Antibody variants against a bacterial EVE domain-containing protein

The target is an EVE domain-containing protein from bacteria: MAYWLVKSEPDAWSWDQQVKAGAKGTEWTGVRNHTAKLNLMKMKKGDRAFFYHSNEGKNIVGIVEIAREHHPDPTAEAGTPWVVVDIKALEPVPKPVSLEDIKKEPKLKDMALIKLSRLSVQPVTADEWKIVCKMGGVKA

The starting antibody Fv, numbered sequentially along each chain: VH: QITLKESGPTLVKPTQTLTLTCTFSGFSITVSHFRASWIRQPPGKALEWLALITVNDRVTNNPSLKSRLTVTKDTSKNQVVLTMTNMDPVDTATYYCARLAQIGQYRYWGQGTLVTVSS VL: DIQMTQSPSSLSTSVGDRVTITCRASQGIGFKLAWYQQKPGKAPKLLIYEADILASGVASRFSGSGSGTDFTFTISSLQPEDVATYFCQQYESSPWTFGQGTKLEIK

Backbone model:
């Protein structure tokens, strides 16, 4: 099982909207960065990701599961390499974990959220996952 | 294959209400992370962002125009609709609809429609 | 609102020359900056996003740099088809705002 982080602007697609989508989940559309695309292509069904609110909030607010592995992005032009995965909400993070709290944690200093601030789909190591879950009050 | 097309009147009189429609082709506006904006450009001037609407009908308006703007979706027609009240000659502009990429930049634009406000 | 100020407002230069256009934000926007090309009677075309990432299908002679408040757009070797107006846009904070544009012409 691998761990990830996905960024979403809450004005566009919030955690509450992801929860309301239910067990069907949603396609994670609109990724147009090649590194982020490659990360989507590495995801496996059952992998988990932090749901991160960017711009406003700047915090991890939930955990999602990869429900379907990569397939063509329906919002991209035909013949382009862009892909989506399907995600579904698993559980909220009871104490949302802010970017500022993450920056203050020495064991998270190399986390991609800090080092690759411009990347919207990121890997998270198993150790980083455990630390962030503990900070957020998630029983992991 | 993905296209956006603005339609509506090209001439309106002062005080009238403008209604413009953006028709999306090549994908459904019900997809997750769908966001679209109305943006206008007065002749010879900078672009001005008017409003943004999301897949679940959340709307953010430019504060300078907030009381005059209504943006809605008609998902059965795959359309986004702008209504702008109390038109004035200063509102003469080319009106664009544009779809945001996942980050807030505009990758897809309609051709634009010029709306002239005069008596 | 975040004001975007471009310089110069117009520029006339020769085919093959290097073109540099600057954009300054009234407050920090990180990397949340895009550059657009607009030809007369046409909608803007996205060239660069996130300050320095070239959009898909855009020629490699276009580039961008900068962060925070100061940003630069460069055409390494001007081509005849590059005659257009160029705009920057910030998307850090609503309302999204555009620069006033730089009109590029060939001598």
């Amino acid at each position: 099982m691998a761990y990830w982080l996905v960024k979403s602007e809450p004005d566009a697609w919030s955690w509450d909207q992801q929860v309301k989508a239910g067990a069907k989940g949603t396609e994670w559309t609109g990724v147009r960065n090649h590194t982020a695309k490659l990360n989507l292509m590495k995801m496996k069904k059952g992998d988990r990701a932090f749901f991160y609110h960017s711009n406003e909030g700047k915090n991890i607010v939930g955990i999602v599961e990869i429900a379907r592995e990569h397939h063509p992005d329906p919002t991209a032009e035909a013949g382009t390499p862009w892909v989506v995965v399907d995600i579904k909400a698993l559980e909220p993070v009871p104490k949302p974990v802010s970017l500022e709290d993450i920056k203050k944690e020495p064991k998270l200093k190399d986390m991609a959220l800090i080092k690759l601030s411009r990347l919207s789909v990121q890997p998270v190591t198993a150790d980083e996952w455990k630390i962030v879950c503990k900070m957020g009050g998630v029983k992991a | 294959q993905i296209t956006l097309k603005e339609s509506g009147p090209t001439l309106v009189k002062p005080t009238q209400t403008l209604t413009l429609t953006c028709t999306f082709s090549g994908f459904s506006i019900t997809v997750s992370h769908f966001r679209a904006s109305w943006i206008r450009q007065p002749p010879g001037k900078a672009l001005e962002w008017l409003a943004l609407i999301t897949v679940n009908d959340r709307v953010t308006n430019n504060p300078s125009l907030k009381s005059r703007l209504t943006v809605t979706k008609d998902t059965s027609k795959n359309q986004v609709v702008l209504t702008m009240t109390n038109m004035d000659p200063v509102d003469t502009a080319t009106y664009y609809c544009a779809r945001l990429a996942q980050i807030g930049q505009y990758r897809y634009w309609g051709q634009g429609t010029l709306v002239t406000v005069s008596s | 609102d975040i004001q975007m100020t471009q310089s110069p407002s117009s520029l006339s230069t020769s085919v093959g020359d290097r073109v540099t256009i600057t954009c300054r934000a009234s407050q920090g926007i990180g990397f949340k900056l895009a550059w657009y090309q607009q030809k007369p009677g046409k909608a803007p075309k996205l060239l660069i996003y996130e300050a320095d990432i070239l959009a898909s299908g855009v020629a490699s002679r276009f580039s961008g740099s900068g962060s925070g408040t100061d940003f630069t757009f460069t055409i390494s070797s001007l081509q005849p088809e590059d005659v257009a107006t160029y705009f920057c846009q910030q998307y850090e904070s609503s309302p999204w705002t555009f620069g006033q544009g730089t009109k590029l012409e060939i001598k």

All structures and binding effects here are computed estimates that only experiments could confirm.

1. Q: What does Y91R do in light-chain CDR-L3? A: It is predicted to impair binding. An aromatic ring gives way to a flexible, positive side chain, but neither antibody can be placed reliably on the target, so contacts offer no explanation. The starting design remains the running best.

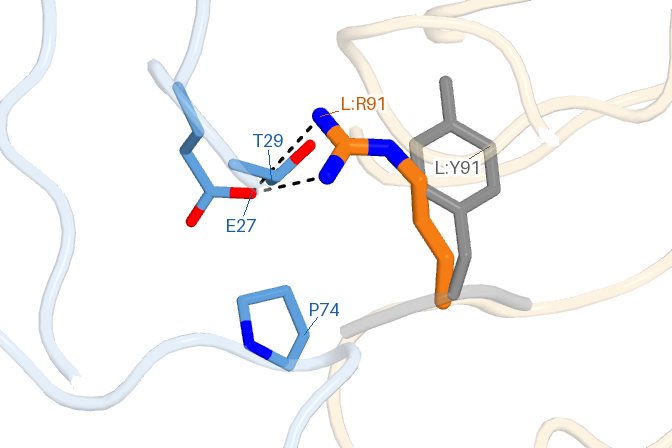
Light-chain Y91R with target Glu27, Thr29 and Pro74, the old binder overlaid on the new pose (old side chain gray, new one orange, target residues blue). Each close-up shows one of several predicted models, with close polar atoms joined by dashes; only those that persist from model to model count as bonds in the text.

2. Q: How does H33W fare in heavy-chain CDR-H1? A: This change is predicted to impair binding and is dropped. Tryptophan is bulkier than histidine and lacks its hydrogen-bond-accepting nitrogen. Either difference might matter, though the binding geometry is uncertain.

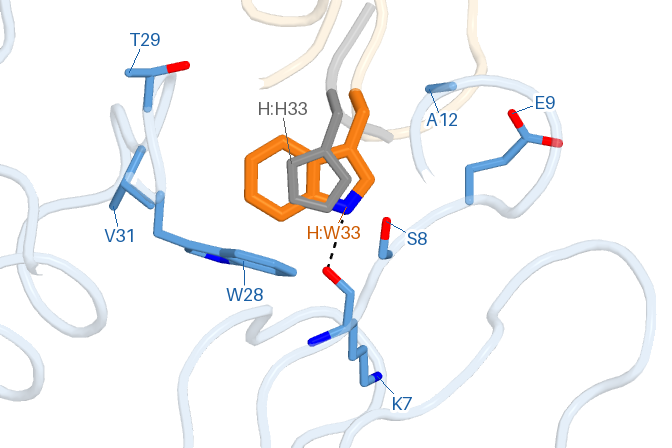
Heavy-chain H33W in overlay, with target Ser8, Glu9 and Trp28.

3. Q: What if that loop gains a negative charge through heavy-chain S32D? A: Predicted binding is impaired, so Ser32 stays. A carboxylate costs more to bury than a hydroxyl, but without a dependable pose that explanation is a guess.

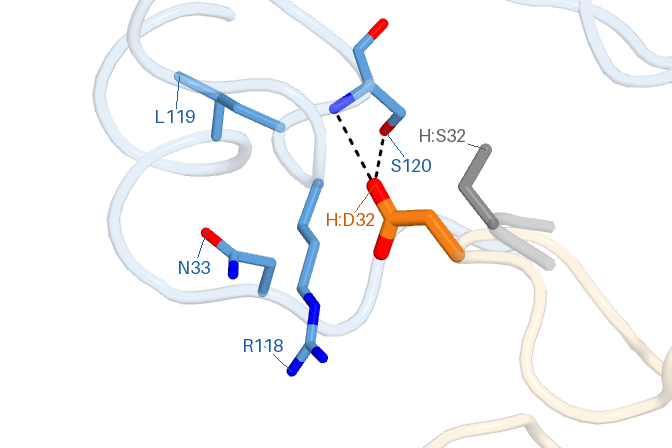
Heavy-chain S32D in overlay, with target Asn33, Arg118 and Ser120.

4. Q: What follows from T54Q in heavy-chain CDR-H2? A: The variant is predicted to impair binding and is set aside. Glutamine offers a longer, still neutral, polar side chain, and the antibody's placement remains unresolved.

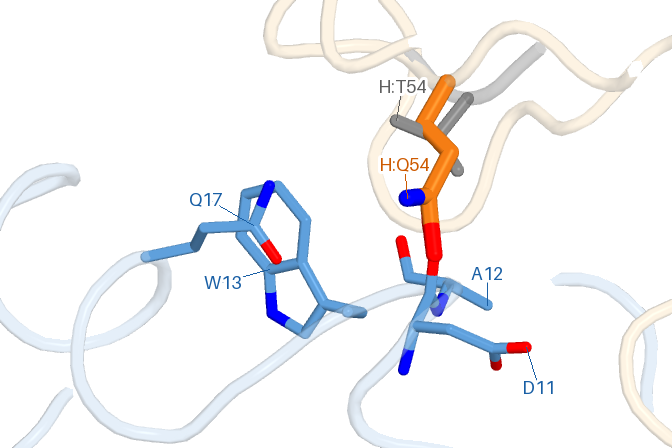
Heavy-chain T54Q with target Asp11, Ala12, Trp13 and Gln17.

5. Q: What about a positive charge in CDR-H1, with heavy-chain S32R? A: Predicted binding is about the same. The variant does adopt a defined pose, in which heavy-chain Arg32 lies against target Trp13 and Trp28 and hydrogen-bonds to the backbone of target Thr29. Arginine's flat, charged tip suits aromatic rings, yet these contacts bring no net gain, and Ser32 is retained.

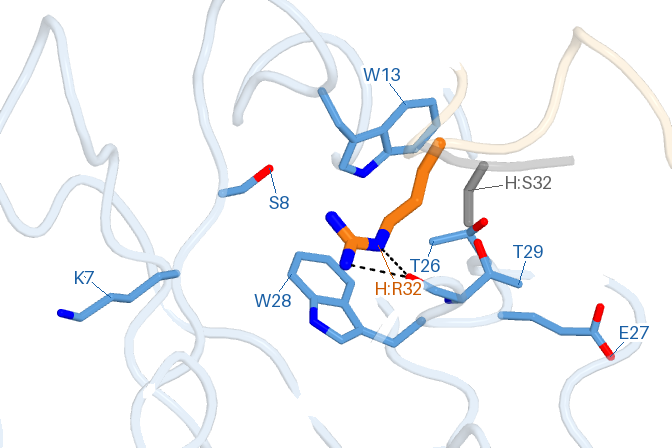
Heavy-chain S32R with target Trp13, Trp28 and Thr29.

6. Q: What happens when E50K reverses a charge in light-chain CDR-L2? A: The reversal is predicted to impair binding and is not kept. The acid may be useful here, although neither model is certain enough to identify a partner for it.

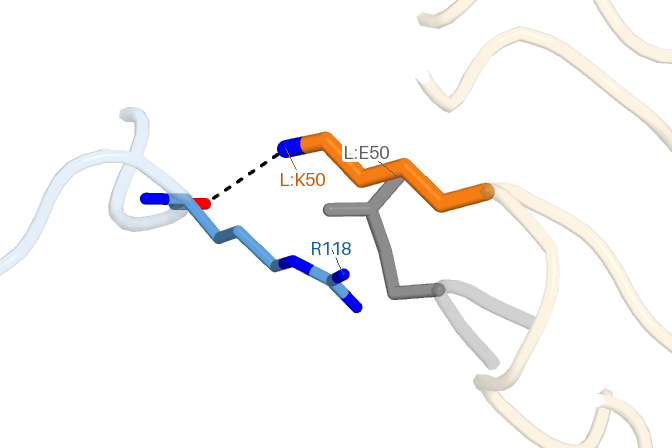
Light-chain E50K with target Arg118.

7. Q: And an aromatic ring at that position, light-chain E50W? A: This too is predicted to impair binding, again with no trustworthy pose. Lysine and tryptophan both remove a negative charge, which suggests a common cause. Light-chain Glu50 stays.

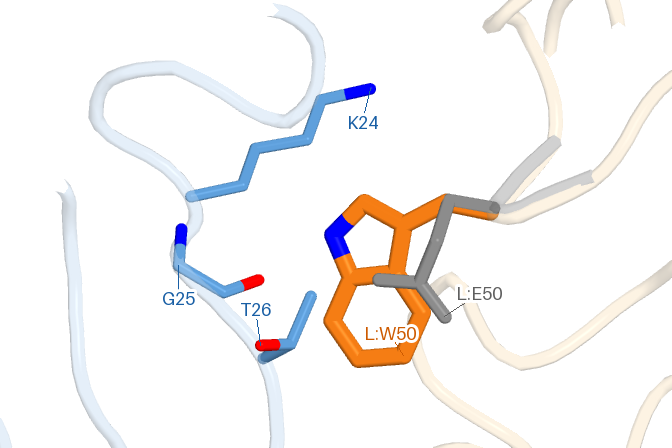
Light-chain E50W in overlay, with target Lys24, Gly25 and Thr26.

8. Q: How does heavy-chain H33Y compare with the running best? A: It impairs predicted binding, so His33 is kept. Tyrosine and tryptophan are both larger than histidine, hinting at limited room or a need for its particular polar ring. There are no reliable contacts to decide between these ideas.

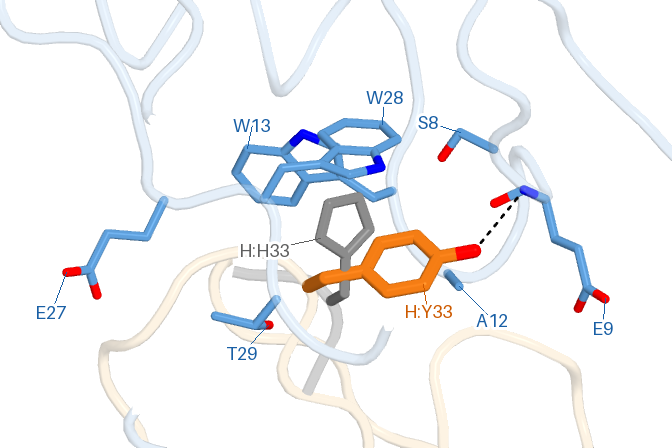
Heavy-chain H33Y with target Ser8, Trp13 and Trp28.

9. Q: What comes of G26Y in heavy-chain CDR-H1? A: The prediction is impaired binding, leaving the starting design as the running best. Glycine permits backbone shapes that tyrosine resists, so the loop may be strained, but the pose is too uncertain to tell.

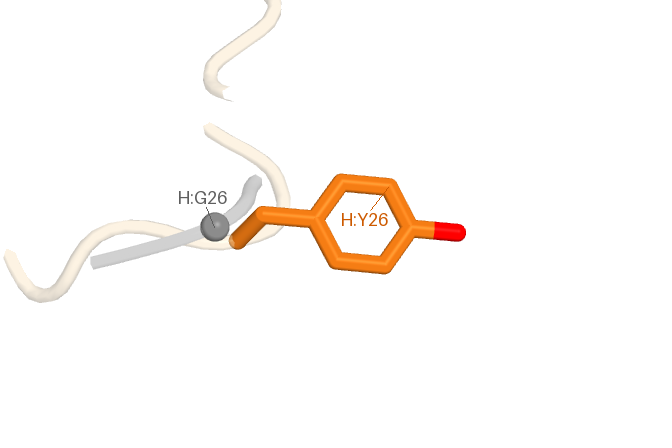
Heavy-chain G26Y in overlay, with no target residue near enough to draw.

10. Q: What does the charge reversal R107E do in heavy-chain CDR-H3? A: It is predicted to improve binding greatly. The previously unsettled antibody now has a defined pose, with heavy-chain Glu107 forming a salt bridge to target Arg32. An arginine facing that residue would probably be repelled, whereas glutamate is attracted. This variant becomes the running best.

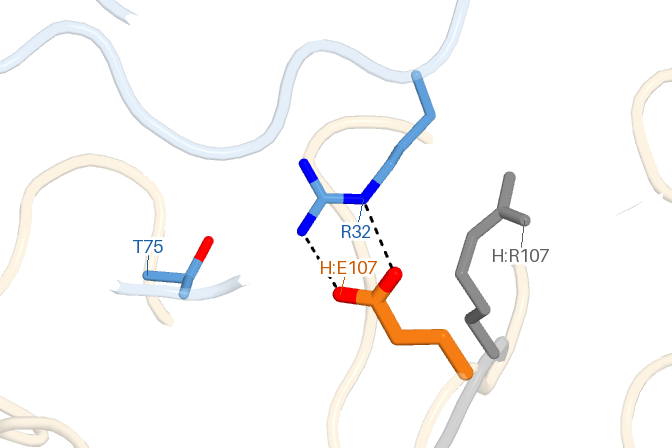
Heavy-chain R107E with target Arg32 and Thr75.

11. Q: On this background, what is the effect of R35I in heavy-chain CDR-H1? A: It is predicted to impair binding severely and is rejected. Heavy-chain Arg35 forms a salt bridge with target Glu9 and rests against target Ala12. With isoleucine, the antibody sits differently and the side chain only grazes target Gly30 and Thr75. The charge pair probably helps set the antibody's orientation.

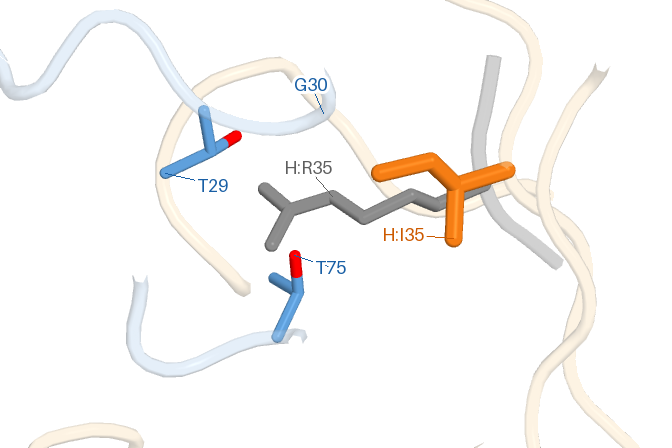
Heavy-chain R35I in overlay, with target Thr29, Gly30 and Thr75.

12. Q: How does I53Y fare in light-chain CDR-L2? A: Predicted binding improves by a large margin. Isoleucine only brushes target Asn33 and Arg118, while tyrosine hydrogen-bonds to the first and packs against the second. Its longer reach, flat ring and hydroxyl seem well matched to this polar patch. Elsewhere, heavy-chain Phe27 gains contact with target Thr75. The change joins heavy-chain R107E in the running best.

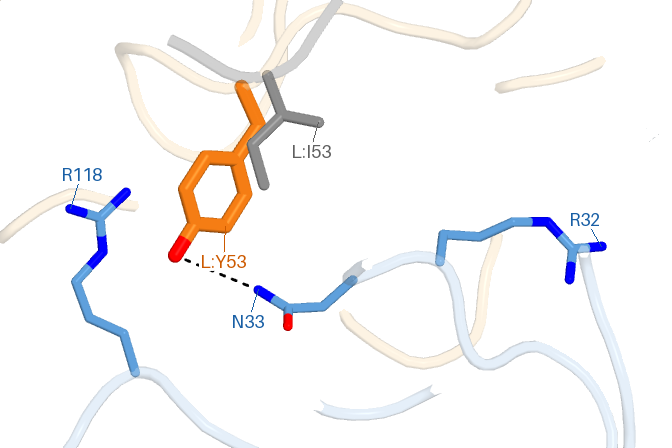
Light-chain I53Y with target Arg32, Asn33 and Arg118.

13. Q: What about V31H in heavy-chain CDR-H1? A: It is predicted to impair binding. Valine sits against target Thr75, and histidine keeps that contact while also reaching target Thr29 and Pro74. However, heavy-chain Phe27 loses its own contact with that threonine. The larger, polar ring may disturb the loop's fit more than its extra contacts repay, and Val31 stays.

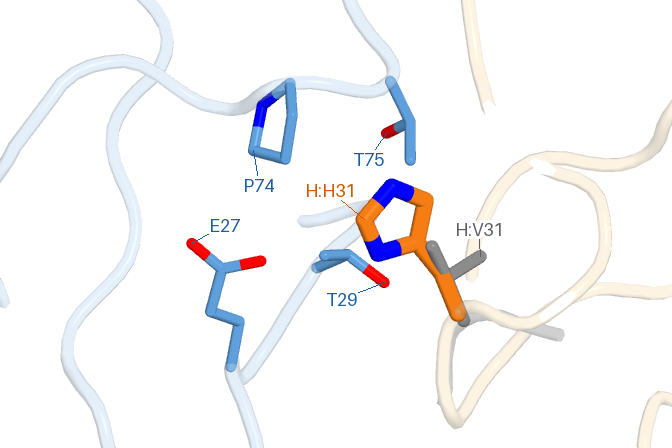
Heavy-chain V31H with target Thr29, Pro74 and Thr75.

14. Q: What if heavy-chain E107S puts a small, neutral residue in CDR-H3? A: Predicted binding is sharply impaired. The salt bridge to target Arg32 disappears, and serine finds no lasting partner. Heavy-chain Gln102 and Tyr108 lose hydrogen bonds to the backbones of target Gly30 and Glu77, respectively, and light-chain Tyr49 no longer packs against target Arg32. A new hydrogen bond from heavy-chain Arg99 to target Thr75 does not compensate. Avoiding a positive charge here is apparently not enough, and Glu107 is kept.

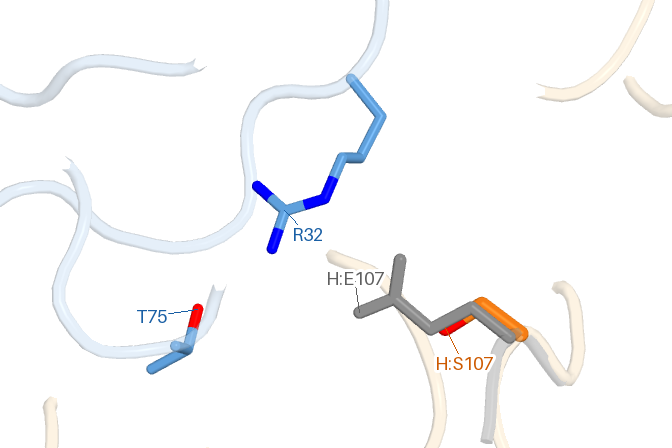
Heavy-chain E107S with target Arg32 and Thr75.

15. Q: What does F27L do in heavy-chain CDR-H1? A: The change is predicted to impair binding, so Phe27 remains. Both side chains lie against target Thr75, but that residue's backbone now hydrogen-bonds to heavy-chain Tyr108 instead of heavy-chain Arg99. The broader aromatic ring may support a better local arrangement, though the contacts do not clearly explain the loss.

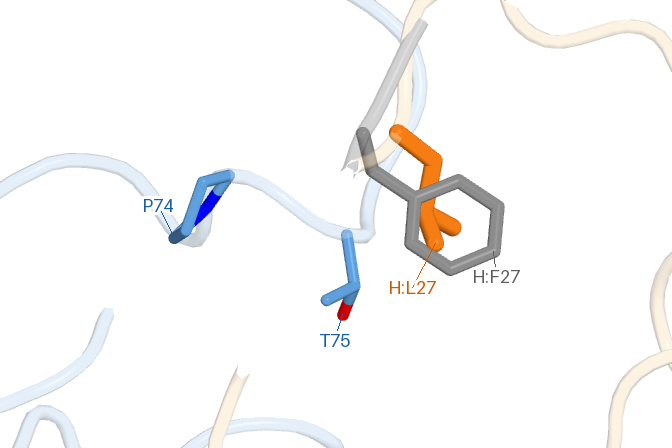
Heavy-chain F27L with target Pro74 and Thr75.

16. Q: What follows from reversing a charge in heavy-chain CDR-H2 with R58E? A: It leaves predicted binding essentially unchanged and is not adopted. Heavy-chain Arg58 packs against target Asp11 and forms a salt bridge with it, whereas glutamate makes only glancing contact. That bridge apparently contributes little, for reasons the contacts do not reveal.

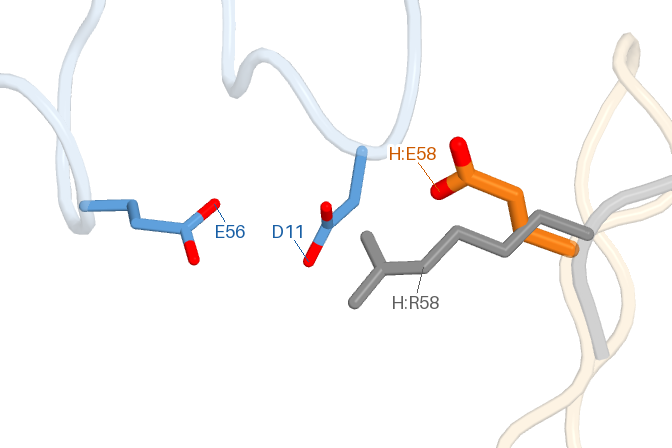
Heavy-chain R58E with target Asp11 and Glu56.

17. Q: How does heavy-chain T54R fare in the same loop? A: It is predicted to improve binding and is carried forward. Threonine scarcely reaches target Asp11, while arginine packs against it, forms a salt bridge and hydrogen-bonds to its backbone. Heavy-chain Arg35 also gains a bridge to that aspartate. Since glutamine fares worse than threonine here, albeit in the starting design, positive charge probably matters beyond added length.

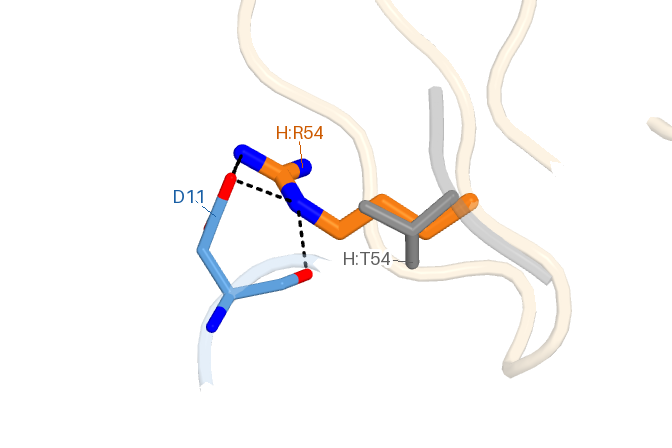
Heavy-chain T54R with target Asp11.

The best design overall carries heavy-chain T54R+R107E and light-chain I53Y, and is predicted to bind far better than the start, with a confidently modelled interface: VH: QITLKESGPTLVKPTQTLTLTCTFSGFSITVSHFRASWIRQPPGKALEWLALIRVNDRVTNNPSLKSRLTVTKDTSKNQVVLTMTNMDPVDTATYYCARLAQIGQYEYWGQGTLVTVSS VL: DIQMTQSPSSLSTSVGDRVTITCRASQGIGFKLAWYQQKPGKAPKLLIYEADYLASGVASRFSGSGSGTDFTFTISSLQPEDVATYFCQQYESSPWTFGQGTKLEIK

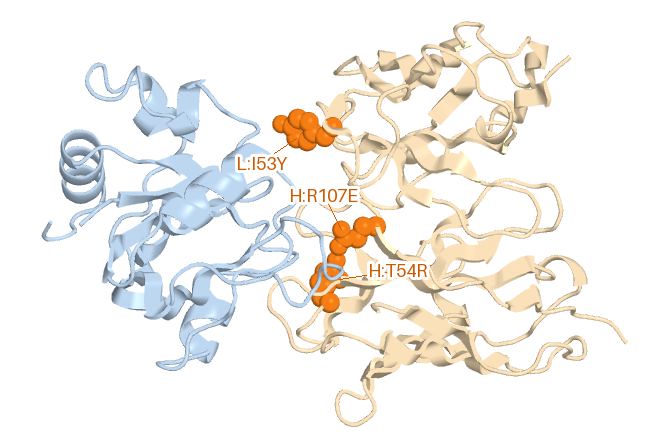
The final complex, with the target pale blue, the antibody pale orange, and the side chains of heavy-chain T54R+R107E and light-chain I53Y as orange spheres.

The predictions favor complementary charges facing the target's loops: an acid at heavy-chain 107 for target Arg32, and arginines at heavy-chain 35 and 54 for the acidic patch of target Glu9 and Asp11. Salt bridges are not equally valuable, since heavy-chain 58 tolerates reversal. At light-chain 53 they favor tyrosine, whose packing against target Arg118 persists in the final model, although its hydrogen bond to target Asn33 does not.

Around these positions, the predictions favor keeping heavy-chain Phe27 and Val31 against target Thr75, and heavy-chain His33, which in the final model hydrogen-bonds to target Ser8 and sits against target Trp13 and Trp28. They argue most strongly against removing the charges at heavy-chain 35 and 107. They also disfavor larger rings at heavy-chain 33, an aspartate at heavy-chain 32, and the replacements tried for heavy-chain Gly26 and light-chain Glu50 and Tyr91.